# A nanobody against a Bacteroidota RNA polymerase alpha C-terminal domain-containing protein

The target is an RNA polymerase alpha subunit C-terminal domain-containing protein from Bacteroidota.

Target sequence, possibly one domain of the protein: MIMNKQAQTHPIATLETTVEFREACRKHGFETFEELLEIQSEDLTGKYCFSMHNLMEFVEIARKLGLEDEIKEGDWW

Starting nanobody, numbered sequentially along the chain: EVQLVESGGGTVQPGGSLRLSCEVSGTFSGIKSLGWDRQAPGKQRELVATIDYPFIIRYADSVKGRFAISRDKDKNTVYLEMNNLKPEDTAVYYCDVRYRGARTGEVLHSWGQGTQVTVSS

Predicted starting complex, target first:
């Protein structure tokens, strides 16, 4: 059972990130980290043009927030 | 659940090469890692090479520069190219996948049956 924490979101502006990561998010209008968690990995790097550095930072932020289990790895391989 | 079928093992002389293959099938909602372990007689199983989400490749120190892990998603196959083989590489090699189950997303771990690699003069 996934704990659904009501109304708790993590605005990207409040996170400690690289400038590159914030610009990648701003470019496509992502405002919260949870919006990124909704997106499959293939789309982050494809449709939304996240670089490998952006994707690795995304994973690291998810780990720090305790949200690794929410990542949609898909069939990235 | 995921099913793994390994092939490509055999006997070679020192300095020889082998290519192991592992065909991945079944159902899952996500892949966390794909890789190879080995177990020599009387030794503990050890990690040889892995590809971790999202694209992180790691090798055991003893095989760096000699072994190469790769994958071909179109063929659902993970490979281990083994070059400059040494007697110390003799072991049963296991394909290893960590994945999320299709229904619950729980993390599961599967190994193949193993394929023997023997390096002898």
């Amino acid at each position: 059972m996934i704990m659904n924490k009501q109304a708790q979101t993590h605005p990207i502006a409040t996170l400690e990130t690289t400038v590159e990561f914030r610009e990648a998010c701003r470019k496509h209008g992502f405002e919260t980290f949870e919006e990124l968690l909704e997106i499959q990995s293939e789309d982050l790097t494809g449709k939304y043009c996240f670089s490998m550095h952006n994707l690795m930072e995304f994973v690291e932020i998810a780990r720090k927030l305790g949200l690794e289990d929410e990542i949609k790895e898909g069939d990235w391989w | 659940e995921v099913q793994l079928v390994e092939s490509g093992g055999g006997t070679v002389q020192p300095g020889g090469s082998l290519r192991l293959s592992c065909e991945v099938s079944g159902t899952f909602s996500g892949i966390k890692s794909l890789g190879w372990d080995r177990q020599a007689p009387g030794k503990q199983r050890e990690l040889v090479a892995t590809i971790d989400y999202p694209f992180i490749i790691r090798y055991a120190d003893s095989v760096k520069g000699r072994f190469a892990i790769s994958r071909d998603k179109d063929k659902n196959t993970v490979y281990l190219e083994m070059n400059n083989l040494k007697p110390e590489d003799t072991a049963v090699y296991y394909c290893d996948v960590r994945y999320r189950g299709a229904r619950t997303g729980e993390v599961l771990h599967s190994w193949g049956q193993g394929t023997q690699v023997t390096v002898s003069s």

All structures and binding changes described here are computational predictions, not measurements.

## CDR2 and its neighbouring loops

Round 1 combines F28G and G30V in CDR1 with I51L and Y53F in CDR2, and is predicted to diminish binding. In the starting nanobody, Ile51 rests against the target's Trp76, while Tyr53 hydrogen-bonds to target Ser41 and lies among Val59, Ile71, Glu73 and Trp76. The variant cannot be placed reliably on the target, so the cause is unclear. The starting design remains the current lead.

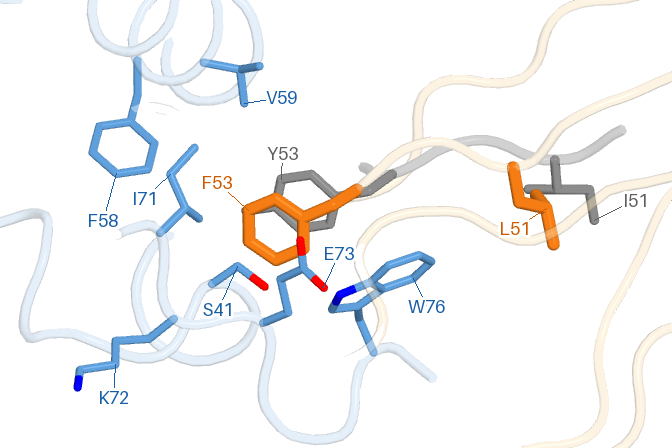
Y53F and I51L, with old side chains in gray, new ones in orange, and target residues including Ser41, Val59 and Trp76 in blue. The close-ups each come from a single predicted structure, whose polar contacts are dashed; the text follows the consensus of the predictions, so the two can differ.

Round 2 brings D52S, Y53F, R58E and L108Q, which together are predicted to boost binding. The binder's Ser52 now hydrogen-bonds to target Arg63, and Glu58 forms a salt bridge with it, an attraction the old arginine could not offer. Binder Phe53 gives up the hydrogen bond to target Ser41 but adds contact with Leu55. Better charge pairing and nonpolar packing may both contribute. All four mutations are carried forward.

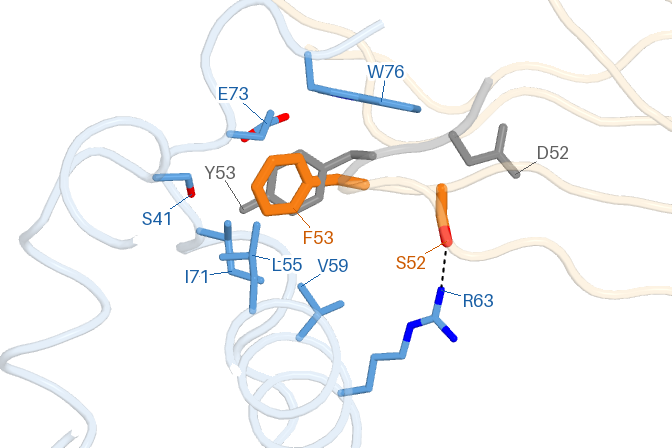
Y53F and D52S beside target Ser41, Leu55, Val59 and Arg63.

In round 3, K32R, P54F, F55W and R100N are predicted to diminish binding sharply. The current lead's Lys32 pairs with target Glu73, its Arg100 bonds to the backbone of target Asp69, and its Pro54 meets target Met52, Leu55 and Met56. Larger adjacent rings might crowd the interface, but no dependable complex emerges to show this. The set is dropped.

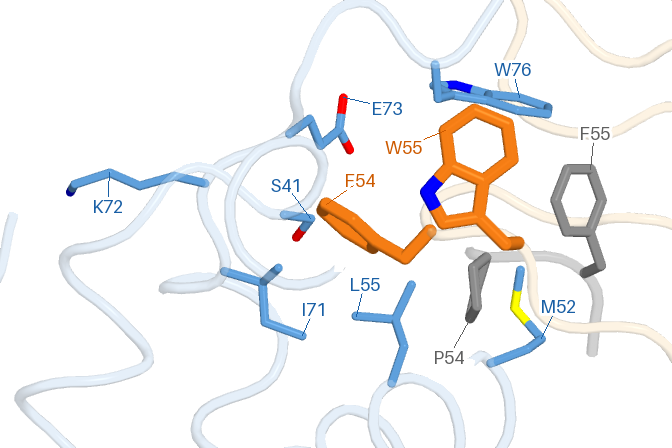
P54F and F55W near target Met52, Leu55 and Trp76.

## Around the target's Asp69 and Met52

Round 4 tests R100L alone, and the prediction is diminished binding. Leucine cannot donate the hydrogen bond that binder Arg100 makes to the backbone of target Asp69, and it finds no lasting partner. New contacts between framework Arg71 and target Trp76 apparently do not compensate, so Arg100 stays.

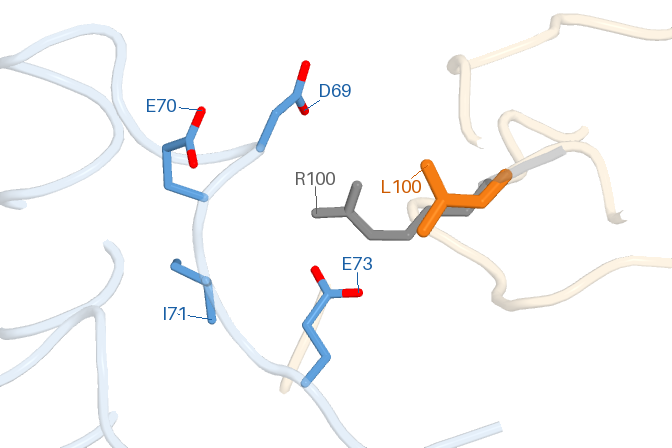
R100L with target Asp69, Glu70, Ile71 and Glu73.

F28Y, I51V, P54M and H109R make up round 5 and are predicted to boost binding. The binder's Val51 keeps contact with target Trp76, and its Met54 meets the same helical target residues as the proline did: Met52, Leu55 and Met56. Flexible methionine may fit this greasy surface better. However, some contacts disappear, including binder Ser52's bond to target Arg63, and the gain has no clear structural explanation. This variant becomes the current lead.

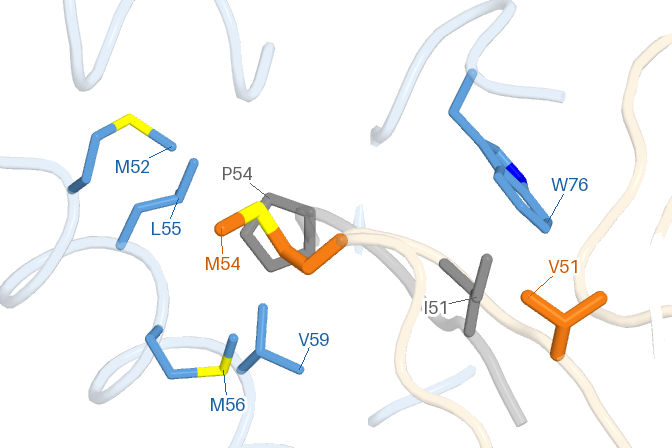
P54M and I51V against target Met52, Leu55, Met56 and Trp76.

## Facing the target's acidic loop

Round 6 makes the single mutation S33Y, which is predicted to diminish binding greatly. The binder's Ser33 only grazes target Trp76, and with tyrosine there the model finds no trustworthy arrangement. A position that contributes little directly may still lack room for a ring. Serine is retained.

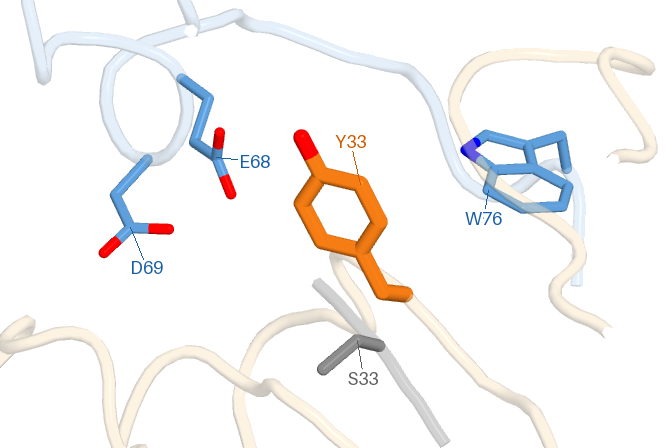
S33Y near target Glu68, Asp69 and Trp76.

With K32Q, F53Y, M54A and V107L, round 7 is predicted to diminish binding severely. In the current lead, Lys32 bonds to the backbone of target Asp69 and Ile71 and forms a salt bridge with Glu73. Glutamine lacks that positive charge, and alanine offers the target helix less surface than binder Met54. Either could matter, but the variant's placement is uncertain. None of the mutations is kept.

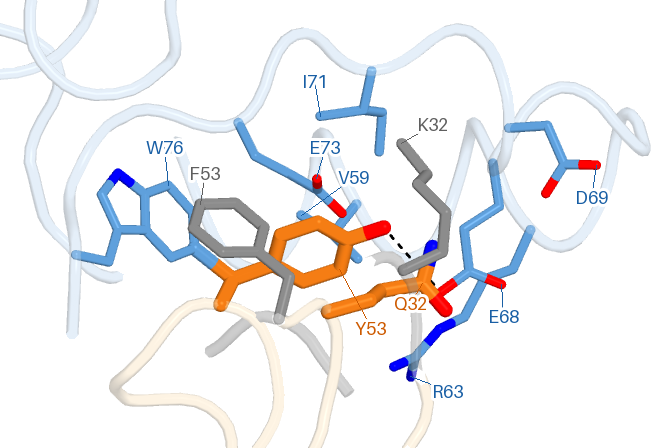
F53Y and K32Q among target Val59, Asp69, Ile71 and Glu73.

Round 8 tries K32M, V51Y, I56V and V107Y, and predicted binding is much diminished. The binder loses the charge of Lys32, while tyrosines replace compact valines that touch target Trp76 and Asp69. Lost attraction and crowding are both plausible, though there is no reliable complex to inspect. The current lead stands.

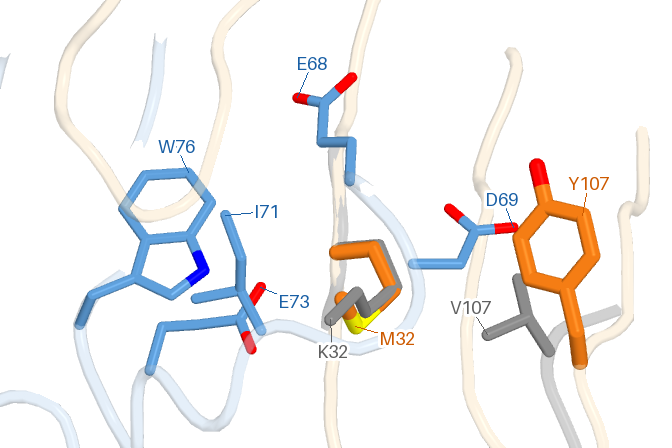
K32M and V107Y laid onto the earlier design's pose, with target Asp69, Ile71 and Glu73.

## CDR3, CDR1 and the target's tail

In round 9, G101S alone is predicted to boost binding. Neither glycine nor serine at this CDR3 position holds a contact with the target. The difference appears in CDR1, where Tyr28 gains hydrogen bonds to target Asp75 and Trp77. Serine may restrict its loop and influence the neighbouring one indirectly. The mutation joins the current lead.

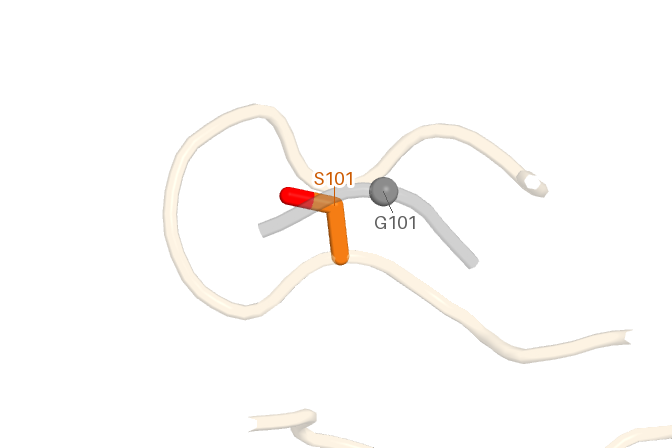
G101S, with no target residue close enough to be drawn.

Round 10 pairs G30N with I31W and is predicted to diminish binding. Binder Asn30 gains a hydrogen bond to target Glu73, and binder Trp31 still meets target Trp76 and Trp77, but its backbone bond to Gly74 is gone. The binder's Val24 and Tyr28 also let go of target Trp77 and Asp75, respectively. The bulkier pair may shift the tail, and it is set aside.

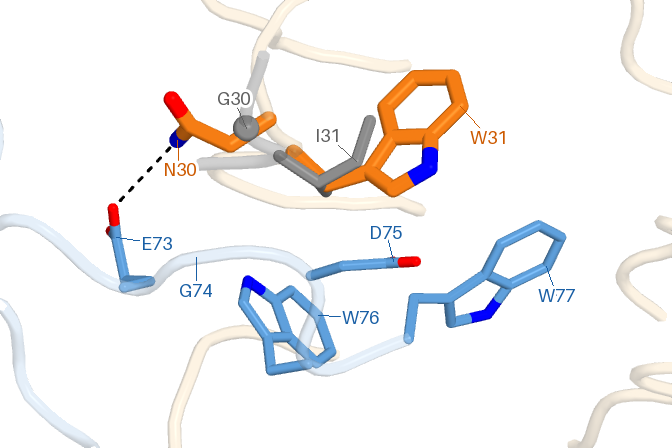
I31W and G30N along the target's tail from Glu73 to Trp77.

G30S and S33T follow in round 11, with a predicted boost to binding. Binder Ser30 merely brushes target Glu73 and Gly74, and binder Thr33 has no persistent partner. The bonds from binder Ile31 to target Gly74 and from binder Tyr28 to target Asp75 are lost, so neither seems essential. The contacts do not explain the improvement. Both mutations are carried forward.

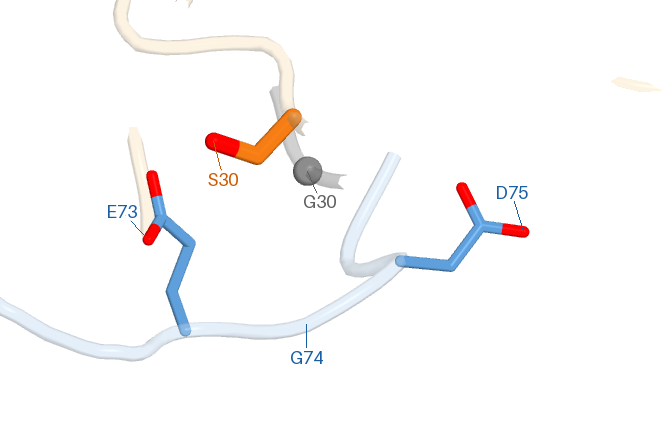
G30S beside target Glu73, Gly74 and Asp75.

Round 12, F55Y, leaves predicted binding essentially unchanged. Either ring lies against target Trp76, and tyrosine adds a hydrogen bond to that residue's backbone. The bond may only repay the cost of taking a hydroxyl out of water. The current lead keeps Phe55.

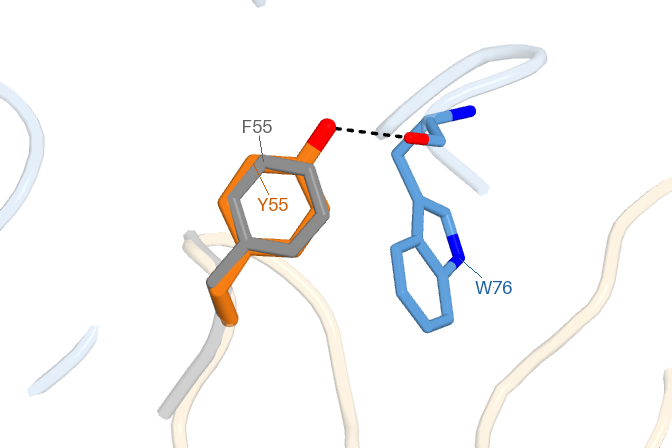
F55Y next to target Trp76.

## The surface around the target's Glu73

Round 13 reverses a charge with R100D, which is predicted to diminish binding strongly. The bond to the backbone of target Asp69 disappears, and the new carboxylate sits near target Glu73. Repulsion on top of a lost bond would explain why aspartate costs more than neutral leucine does in round 4. The binder retains Arg100.

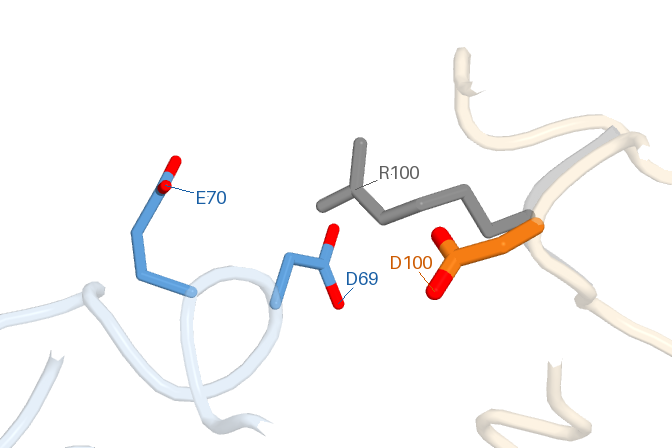
R100D with target Asp69 and Glu70.

For Y28N, K32L, L34I and F53W in round 14, the model predicts greatly diminished binding. The current lead's Tyr28 and Leu34 both engage target Trp77, and its Phe53 nestles among target Ser41, Val59, Ile71, Glu73 and Trp76. Tryptophan may be too large there, and leucine cannot replace binder Lys32's polar bonds. Without a credible complex these remain guesses, and the variant is discarded.

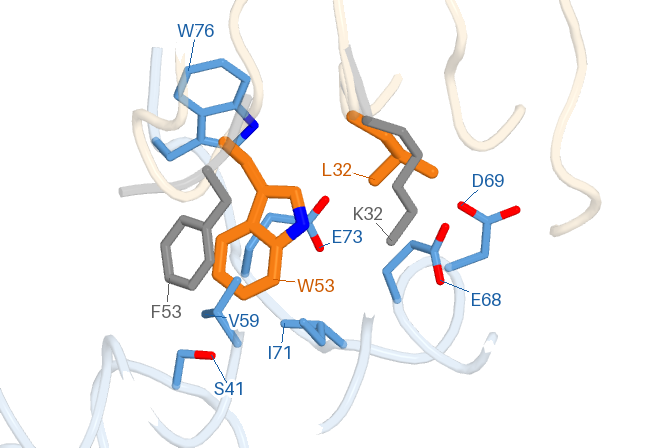
F53W and K32L laid onto the earlier design's pose, near target Val59, Asp69, Glu73 and Trp76.

Round 15 combines K32L, M54L, F55L and R103S, and is predicted to diminish binding steeply. Again the binder's Lys32 salt bridge is sacrificed, while its side chains facing the target helix and Trp76 change shape. The model settles on no clear arrangement, and the effects cannot be separated. The current lead is unchanged.

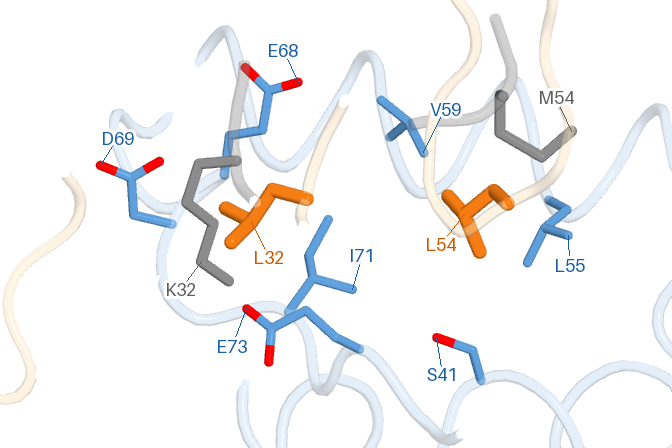
M54L and K32L with target Leu55, Val59, Asp69 and Glu73.

In round 16, K32R, F55M, R98T and V107I are predicted to diminish binding by a wide margin. Binder Arg32 preserves the salt bridge to target Glu73, and the binder's Met55 and Ile107 keep their predecessors' partners. However, binder Thr98 loses arginine's salt bridge to target Asp69. Binder Phe53 also parts from target Val59, and binder Met54 from target Met52 and Met56. Lost charge pairing and looser packing may share responsibility, and the set is not adopted.

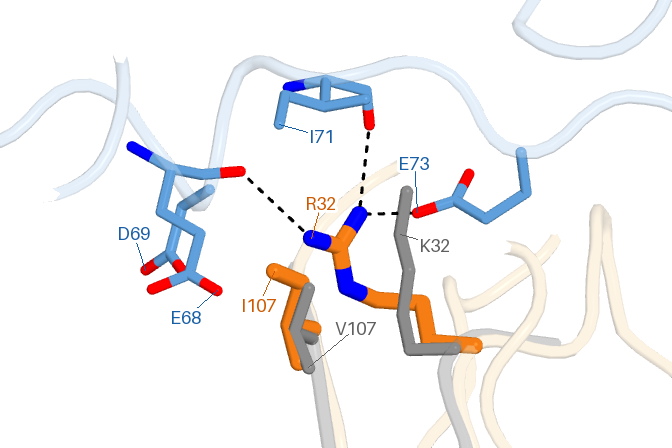
K32R and V107I, with the old binder laid onto the new pose, near target Glu68, Asp69, Ile71 and Glu73.

## The interface as a whole

The best design is the lead from round 11, which is predicted to bind far better than the starting nanobody.

Its sequence: EVQLVESGGGTVQPGGSLRLSCEVSGTYSSIKTLGWDRQAPGKQRELVATVSFMFIIEYADSVKGRFAISRDKDKNTVYLEMNNLKPEDTAVYYCDVRYRSARTGEVQRSWGQGTQVTVSS

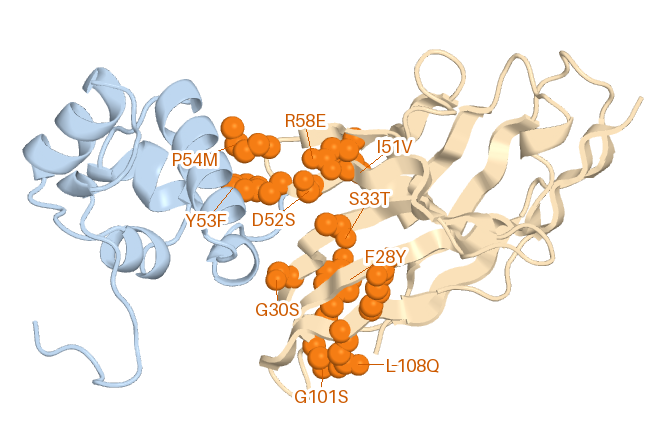
The whole final complex, with the target in pale blue, the binder in pale orange and side chains that differ from the start as orange spheres.

The predictions favor a binder that surrounds the target's Trp76 and Trp77 with nonpolar side chains, here Val24, Ile31, Leu34, Val51 and Phe55. They also favor an aromatic Phe53 between the target's helix and tail and a hydrophobic Met54 on that helix, although neither mutation is tested alone.

Around this core, the favored charges complement the target's. The binder's positive Lys32, Lys73 and Arg98 pair with target Glu73, Asp75 and Asp69, respectively, and its negative Glu58 pairs with target Arg63. Binder Arg100 has the most direct support, since both single replacements diminish predicted binding. Every variant lacking Lys32 fares much worse, though always with other mutations present.

Small polar residues suit binder positions 30, 33 and 101, even with little direct contact. The predictions argue against an acidic or nonpolar residue at 100 and a large ring at 33. More tentatively, they discourage replacing Lys32 or Arg98, or enlarging the side chains at 31, 51 and 53.